Shaping a nanobody against the ribonuclease P protein

The target was the protein component of ribonuclease P from Gammaproteobacteria, part of the enzyme that trims the 5′ ends of precursor tRNAs. All structures and binding outcomes described here were predicted by computer, and none was measured.

Target sequence: MRPFAFPKTRRLLNAQQVQGVFDNVDCKQGGKYFTLLSRSSENAESRLGIIVAKRHVKTAVKRNAIKRRIRDTFRHAVGGDNSRQISFDVIVLAKASCAGLQKQDISAELNRQWLKLLKKREARSKP

Starting nanobody: EVQLVESGGGLVQPGGSLRLSCAASGFTISDYVMAWFRQAPGKEREGVSGIFVEFDLTYYADSVKGRFTISSDNAKNTVYLQMNSLRPEDTAVYYCARSRKDSYSFLIPEKFDYWGKGTLVTVSS

Computed backbone of the complex, before any changes:
Amino acid sequence: MRPFAFPKTRRLLNAQQVQGVFDNVDCKQGGKYFTLLSRSSENAESRLGIIVAKRHVKTAVKRNAIKRRIRDTFRHAVGGDNSRQISFDVIVLAKASCAGLQKQDISAELNRQWLKLLKKREARSKP
Amino acid sequence: EVQLVESGGGLVQPGGSLRLSCAASGFTISDYVMAWFRQAPGKEREGVSGIFVEFDLTYYADSVKGRFTISSDNAKNTVYLQMNSLRPEDTAVYYCARSRKDSYSFLIPEKFDYWGKGTLVTVSS
């Protein structure tokens, strides 16, 4: 597996998997630009789903740029380090306000949200 | 005060079409999952279709997929269910519902806290 690949084992691939997260959210994090909805899973790796609505971000180029930043920041947040924690499934929903952000601001905001989510999930594993 | 008012039910022959409307007041539908449920006589209430309005994200029960279409008009604060190719087993009272705050479920009735009174759909020759 290439270090920069986004393999199927890290993706929510179908409507059932996505609906399973929506039905069973156990930890959410959000801000002005993104909402992160997550649930614990027993999979070997955490998995990501991405929602960027056309009504929020009008051009396909911008939608793909936002998706790329979501994937990249997710991979770094869960892939590199002390994720001795239970795997989770997460859906990232891009709010309308993210359409005006530049690339570096998108990544900075996502990294902030990932850190907050991981901190919340870590606290959940305490009694 | 939260209110959900359904309309558009009626008697229709098999293969026919109906369009249900759910006019919402007391809240903005774009903040919620809005859904249609139905209950036939002697059966449990079941989810039909839901829409996470802000994101235009829709889900359908397998039994209606391809025949029914959920949509919203945010300016009118209204949700619609277009029902095509109707069958006798679609006969039921159809209810509009709003999700609980912070719930993102589409078809689980326990995750919805406000309900309309329902509109009867009868599919019969």

The target site combined helical residues (Gln19, Phe22, Asp23), strand residues (Lys28, Thr35, Leu37, Ile51, Leu93, Ala94) and loop residues (Val25, Ala53, Arg55, His56, Lys95). The binder met it with CDR2 and CDR3. Residues are numbered sequentially along each chain, not by an antibody scheme. Each variant carried swaps in the binder and was compared with the parent, the best design up to that point.

When D102I and L107V were applied in CDR3, binding was predicted to weaken sharply. Binder Asp102 had only grazed target Lys28, and Leu107 target Gln19, yet the variant could not be placed with confidence. Such slight contacts did not explain the loss.

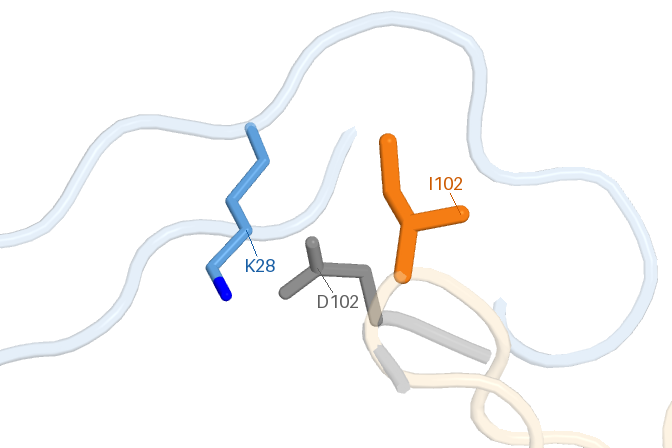
D102I near target Lys28, with the old side chain in gray, the new one in orange and the target in blue. Dashes in these pictures mark polar contacts in a single prediction; the text follows the consensus of the predictions, so the two can differ.

Pairing D56E in CDR2 with I108N in CDR3 lowered predicted affinity. The longer Glu56 still lay against target Arg55 and added a salt bridge, but Asn108 gave up the packing of Ile108 on target Asp23. That loss may have outweighed the new charge pair.

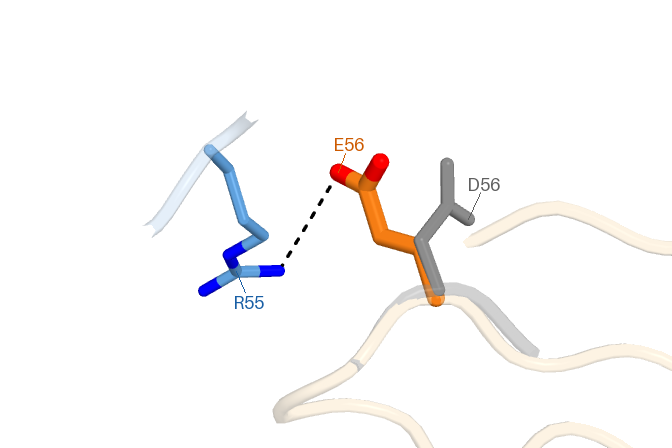
D56E beside target Arg55.

The affinity of the F52M variant was estimated to be higher than the parent's. In CDR2, Met52 packed against target Phe22 just as Phe52 had, so the contacts offered no clear reason, though a flexible side chain may have fitted the ring more easily. This variant became the parent.

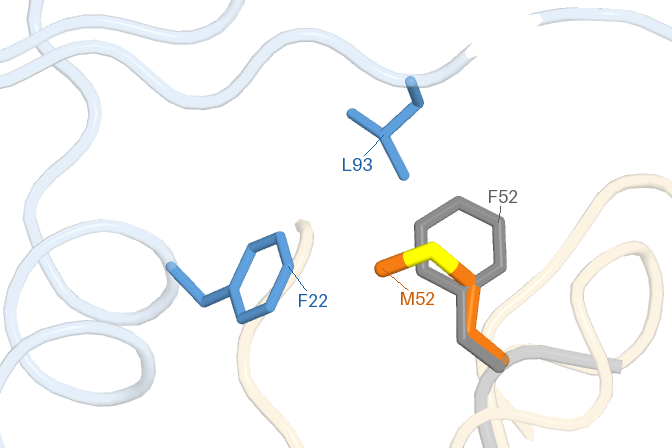
F52M with target Phe22 and Leu93.

The S30K and F106H pair was computed to be detrimental. Binder position 30, in CDR1, made no lasting contact with either side chain. In CDR3, Phe106 had rested on target Phe22, whereas the more polar His106 packed against target Gln19 and hydrogen-bonded to it. Binder Asp56 also gained a salt bridge to target Arg55, but these polar gains apparently could not replace the aromatic contact.

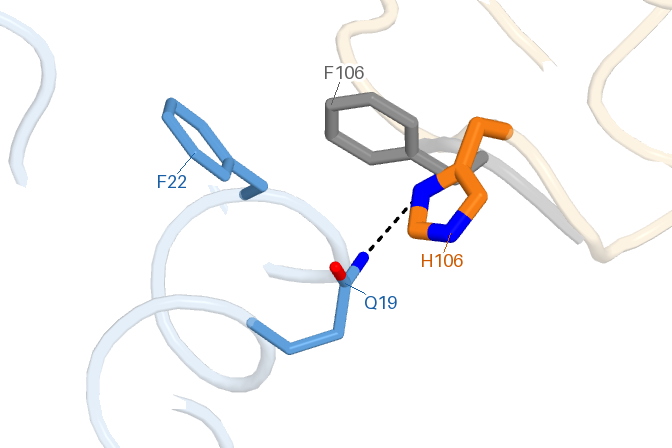
F106H with target Gln19 and Phe22.

Y59W with I108P likely made a looser binder, according to the prediction. Tyr59 in CDR2 had packed on target Gln19 and Ile108 on target Asp23, and neither replacement kept a steady contact. Binder Phe55 also left target His56. Either swap could have been responsible.

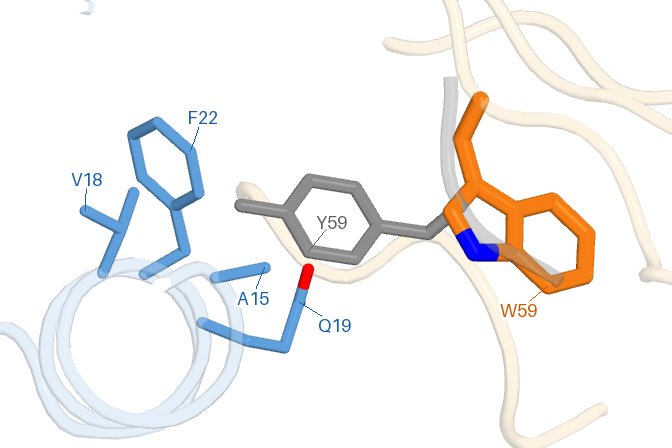
Y59W with target Ala15, Val18, Gln19 and Phe22.

The combination of S105N and I108R in CDR3 seemed to hurt modelled binding badly. Asn105 kept the hydrogen bond of Ser105 to target Asp23 but not its packing, and Arg108 exchanged packing for a salt bridge to the same aspartate. Binder Tyr104 meanwhile stopped packing on target Lys28, suggesting that the larger side chains disturbed the loop.

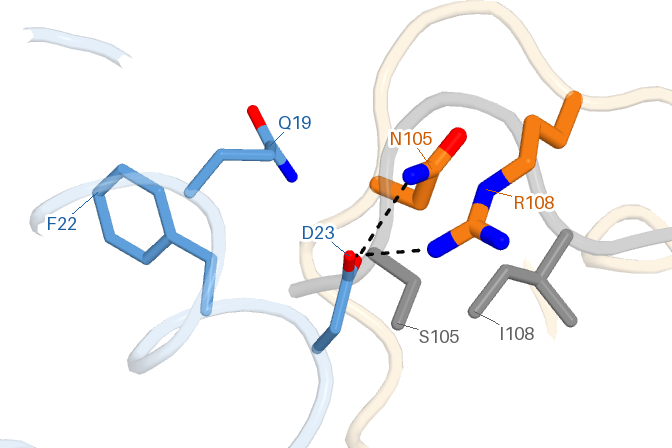
S105N and I108R with target Gln19, Phe22 and Asp23.

With F106L alone, binding was expected to weaken. Leu106 lost target Phe22 and merely brushed target Gln19, and binder Phe55 lost target His56. New contacts from binder Glu54 to target Lys95 and from binder Asp56 to target Arg55 did not compensate. Hydrophobicity alone was evidently not enough at position 106.

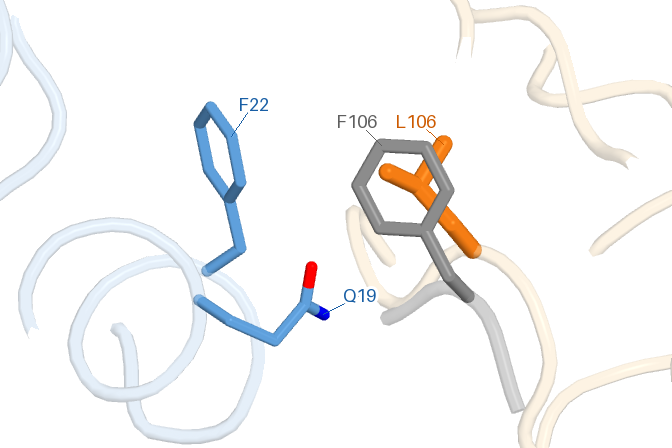
F106L with target Gln19 and Phe22.

The variant carrying Y59K and K111D fell far below the parent in predicted affinity. Lys59 gave up the tyrosine's packing on target Gln19 and only skimmed target Phe22. In CDR3, Lys111 had lightly touched target Asp23, while Asp111 made no lasting contact, possibly through repulsion of like charges. The binder also adopted a different pose, which made the cause hard to assign.

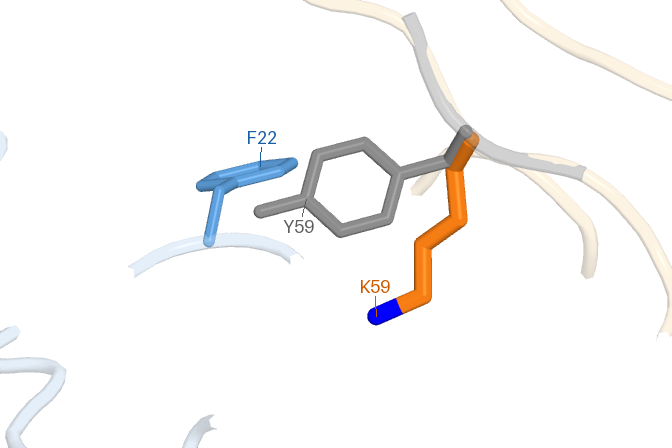
Y59K near target Phe22, with the old binder laid onto the new pose.

Affinity with D56S and Y104H was estimated to be lower than the parent's. Tyr104 in CDR3 had packed against target Phe22, Val25, Lys28 and Leu37 and hydrogen-bonded to Lys28. The smaller His104 retained only Phe22 and Leu37, and binder Ser105 stopped packing on target Asp23. New hydrogen bonds, from binder Ser56 to target Arg55 and binder Tyr59 to target Gln19, seemed poor compensation.

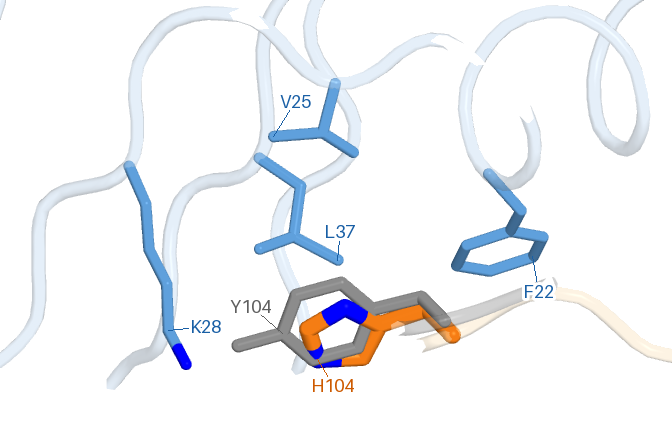
Y104H with target Phe22, Val25, Lys28 and Leu37.

The prediction for F55V, in CDR2, was unfavorable. Phe55 had packed on target His56 and Leu93. Val55 kept Leu93, reached target Lys95 and made a backbone hydrogen bond to His56, but its neighbors rearranged. Binder Val53 and Glu54 lost their backbone bonds to target Arg55 and His56, and binder Tyr59 left target Gln19. Despite gains that included a salt bridge from Glu54 to target Lys28, the small side chain appeared to seat the loop less well.

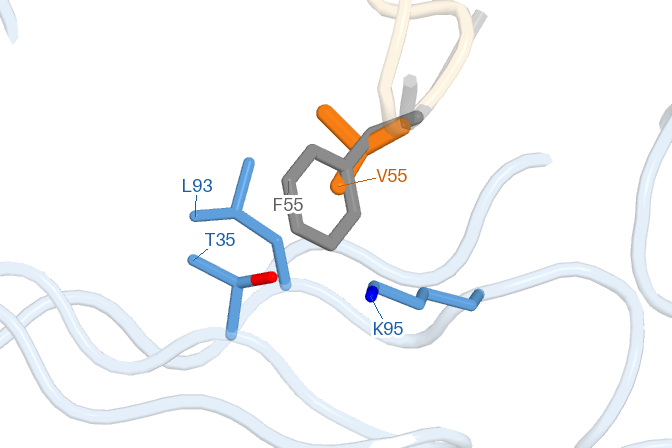
F55V with target Thr35, Leu93 and Lys95, the old binder laid onto the new pose.

Y104I was predicted to make a far looser binder, and no reliable binding arrangement emerged. Isoleucine has neither the broad ring that covered target Phe22, Val25 and Leu37 nor a hydroxyl to offer target Lys28. This single swap pointed to Tyr104 as an anchor.

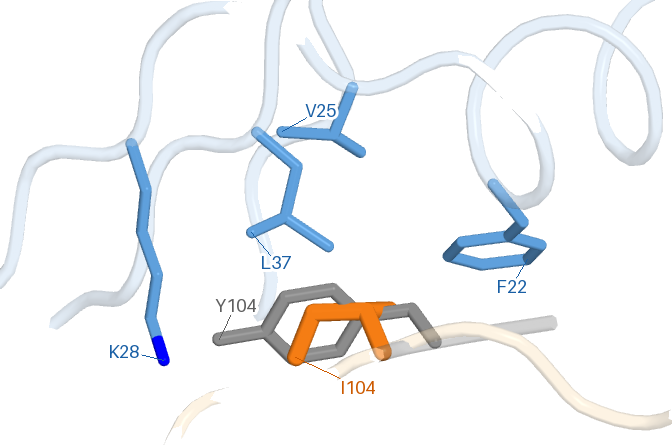
Y104I with target Phe22, Val25, Lys28 and Leu37.

S105T together with F106W seemed to do great harm to modelled binding. Thr105 preserved the serine's hydrogen bond and packing with target Asp23, and Trp106 kept target Phe22 while adding target Gln19. Binder Tyr59 lost Gln19, perhaps crowded out by the indole, but the contacts hardly accounted for so large a drop.

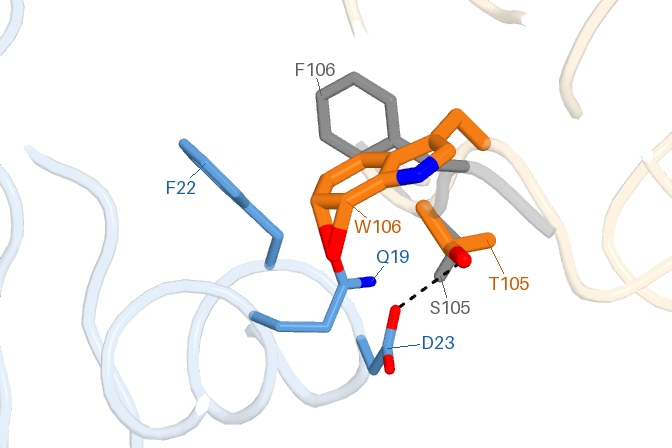
S105T and F106W with target Gln19, Phe22 and Asp23.

When F55Y and F106I were introduced, binding was expected to weaken. Tyr55 kept target Leu93 and exchanged target His56 for Thr35 and Lys95, hydrogen-bonding to the threonine. Binder Asp56 gained a salt bridge to target Arg55. Ile106, however, left target Phe22 and only grazed Gln19 and Asp23. The resemblance to F106L made it the likelier cause.

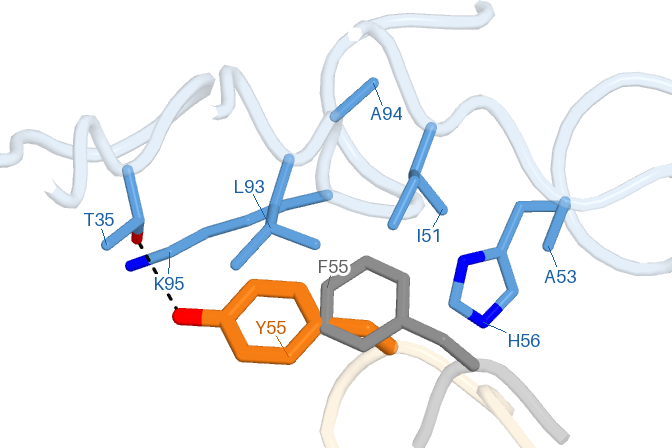
F55Y among target residues including Thr35, His56, Leu93 and Lys95.

The variant with E54R and Y59T, both in CDR2, roughly matched the parent in predicted affinity and was not kept. Arg54 packed on target Lys95 in place of the backbone bond from Glu54 to target His56, and Thr59 lost target Gln19. Binder Phe55 shifted from target His56 to Thr35, and binder Asp56 formed a salt bridge with target Arg55. Binder Val53 lost its backbone bond and Ser105 its packing. The gains and losses may have cancelled.

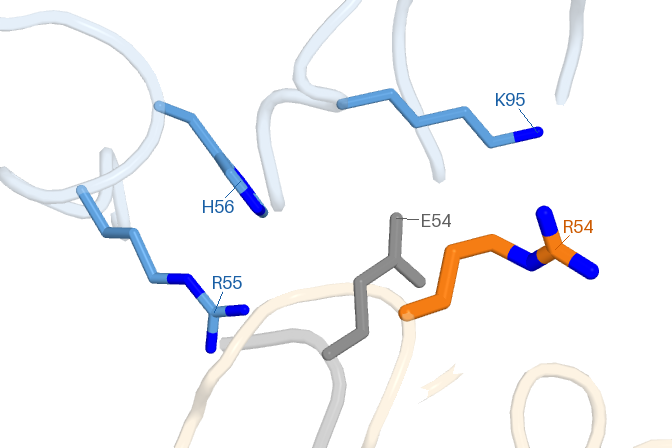
E54R with target Arg55, His56 and Lys95.

The affinity of the V53P and T58P variant was estimated to exceed the parent's. Neither CDR2 proline held a contact with the target, and the backbone bonds from binder Val53 and Glu54 to target Arg55 and His56 disappeared, as did the packing of binder Ser105 on target Asp23. Instead, Glu54 packed on target Lys95 and formed a salt bridge with it, while binder Phe55 moved from His56 to target Thr35. Proline restricts the backbone, so one or both swaps may have steadied a favorable loop shape. This variant became the parent.

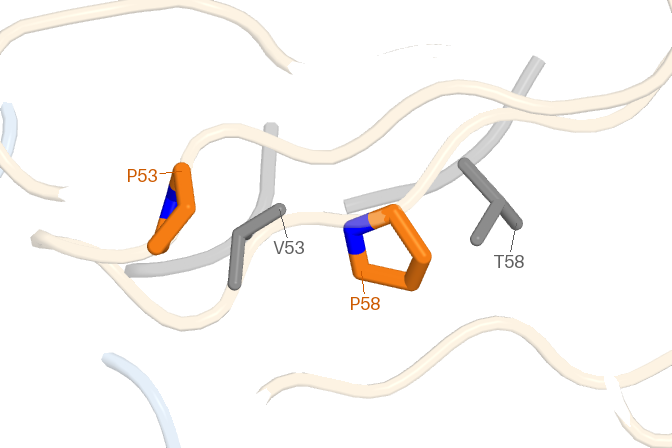
V53P and T58P, with no target residue close enough to be drawn.

L57V with D102G was computed to be detrimental. In CDR2, Leu57 had spanned target Phe22 and Ile51, but the shorter Val57 reached only Ile51. Gly102 removed the salt bridge that Asp102 made with target Lys28 in this parent, and binder Glu54 stopped packing on target Lys95. Either swap could have mattered.

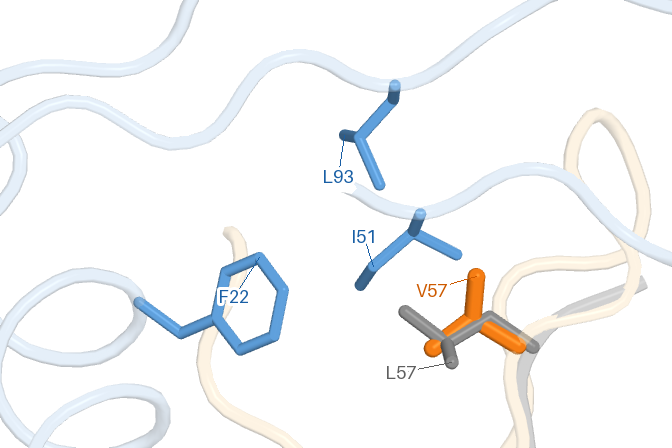
L57V with target Phe22, Ile51 and Leu93.

The best design therefore carried F52M, V53P and T58P. It was predicted to bind far better than the starting nanobody, with a confidently modelled interface.

Final nanobody: EVQLVESGGGLVQPGGSLRLSCAASGFTISDYVMAWFRQAPGKEREGVSGIMPEFDLPYYADSVKGRFTISSDNAKNTVYLQMNSLRPEDTAVYYCARSRKDSYSFLIPEKFDYWGKGTLVTVSS

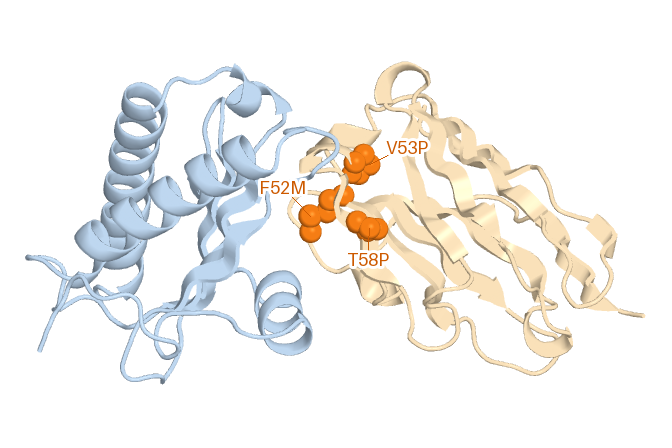
The final complex, with the target in pale blue, the binder in pale orange and the side chains that differ from the start as orange spheres.

The predictions favored a binder that surrounded target Phe22 with Met52, Leu57, Tyr104 and Phe106. Single swaps supported flexible methionine at binder position 52, a ring at 104, phenylalanine over leucine at 106, and phenylalanine over valine at 55, which finally lay against target Thr35, Leu93, Ala94 and Lys95. Around this core, the best design paired its acidic Glu54, Asp56 and Asp102 with target Lys95, Arg55 and Lys28, although Glu54 appeared replaceable. Paired swaps gave weaker support for keeping a small hydrogen-bonding Ser105 and a nonpolar Ile108 at target Asp23, and for the prolines at binder positions 53 and 58. The predictions disfavored shrinking the aromatic side chains, adding bulk at binder positions 105 and 106 together, and giving up packing for a new hydrogen bond or salt bridge.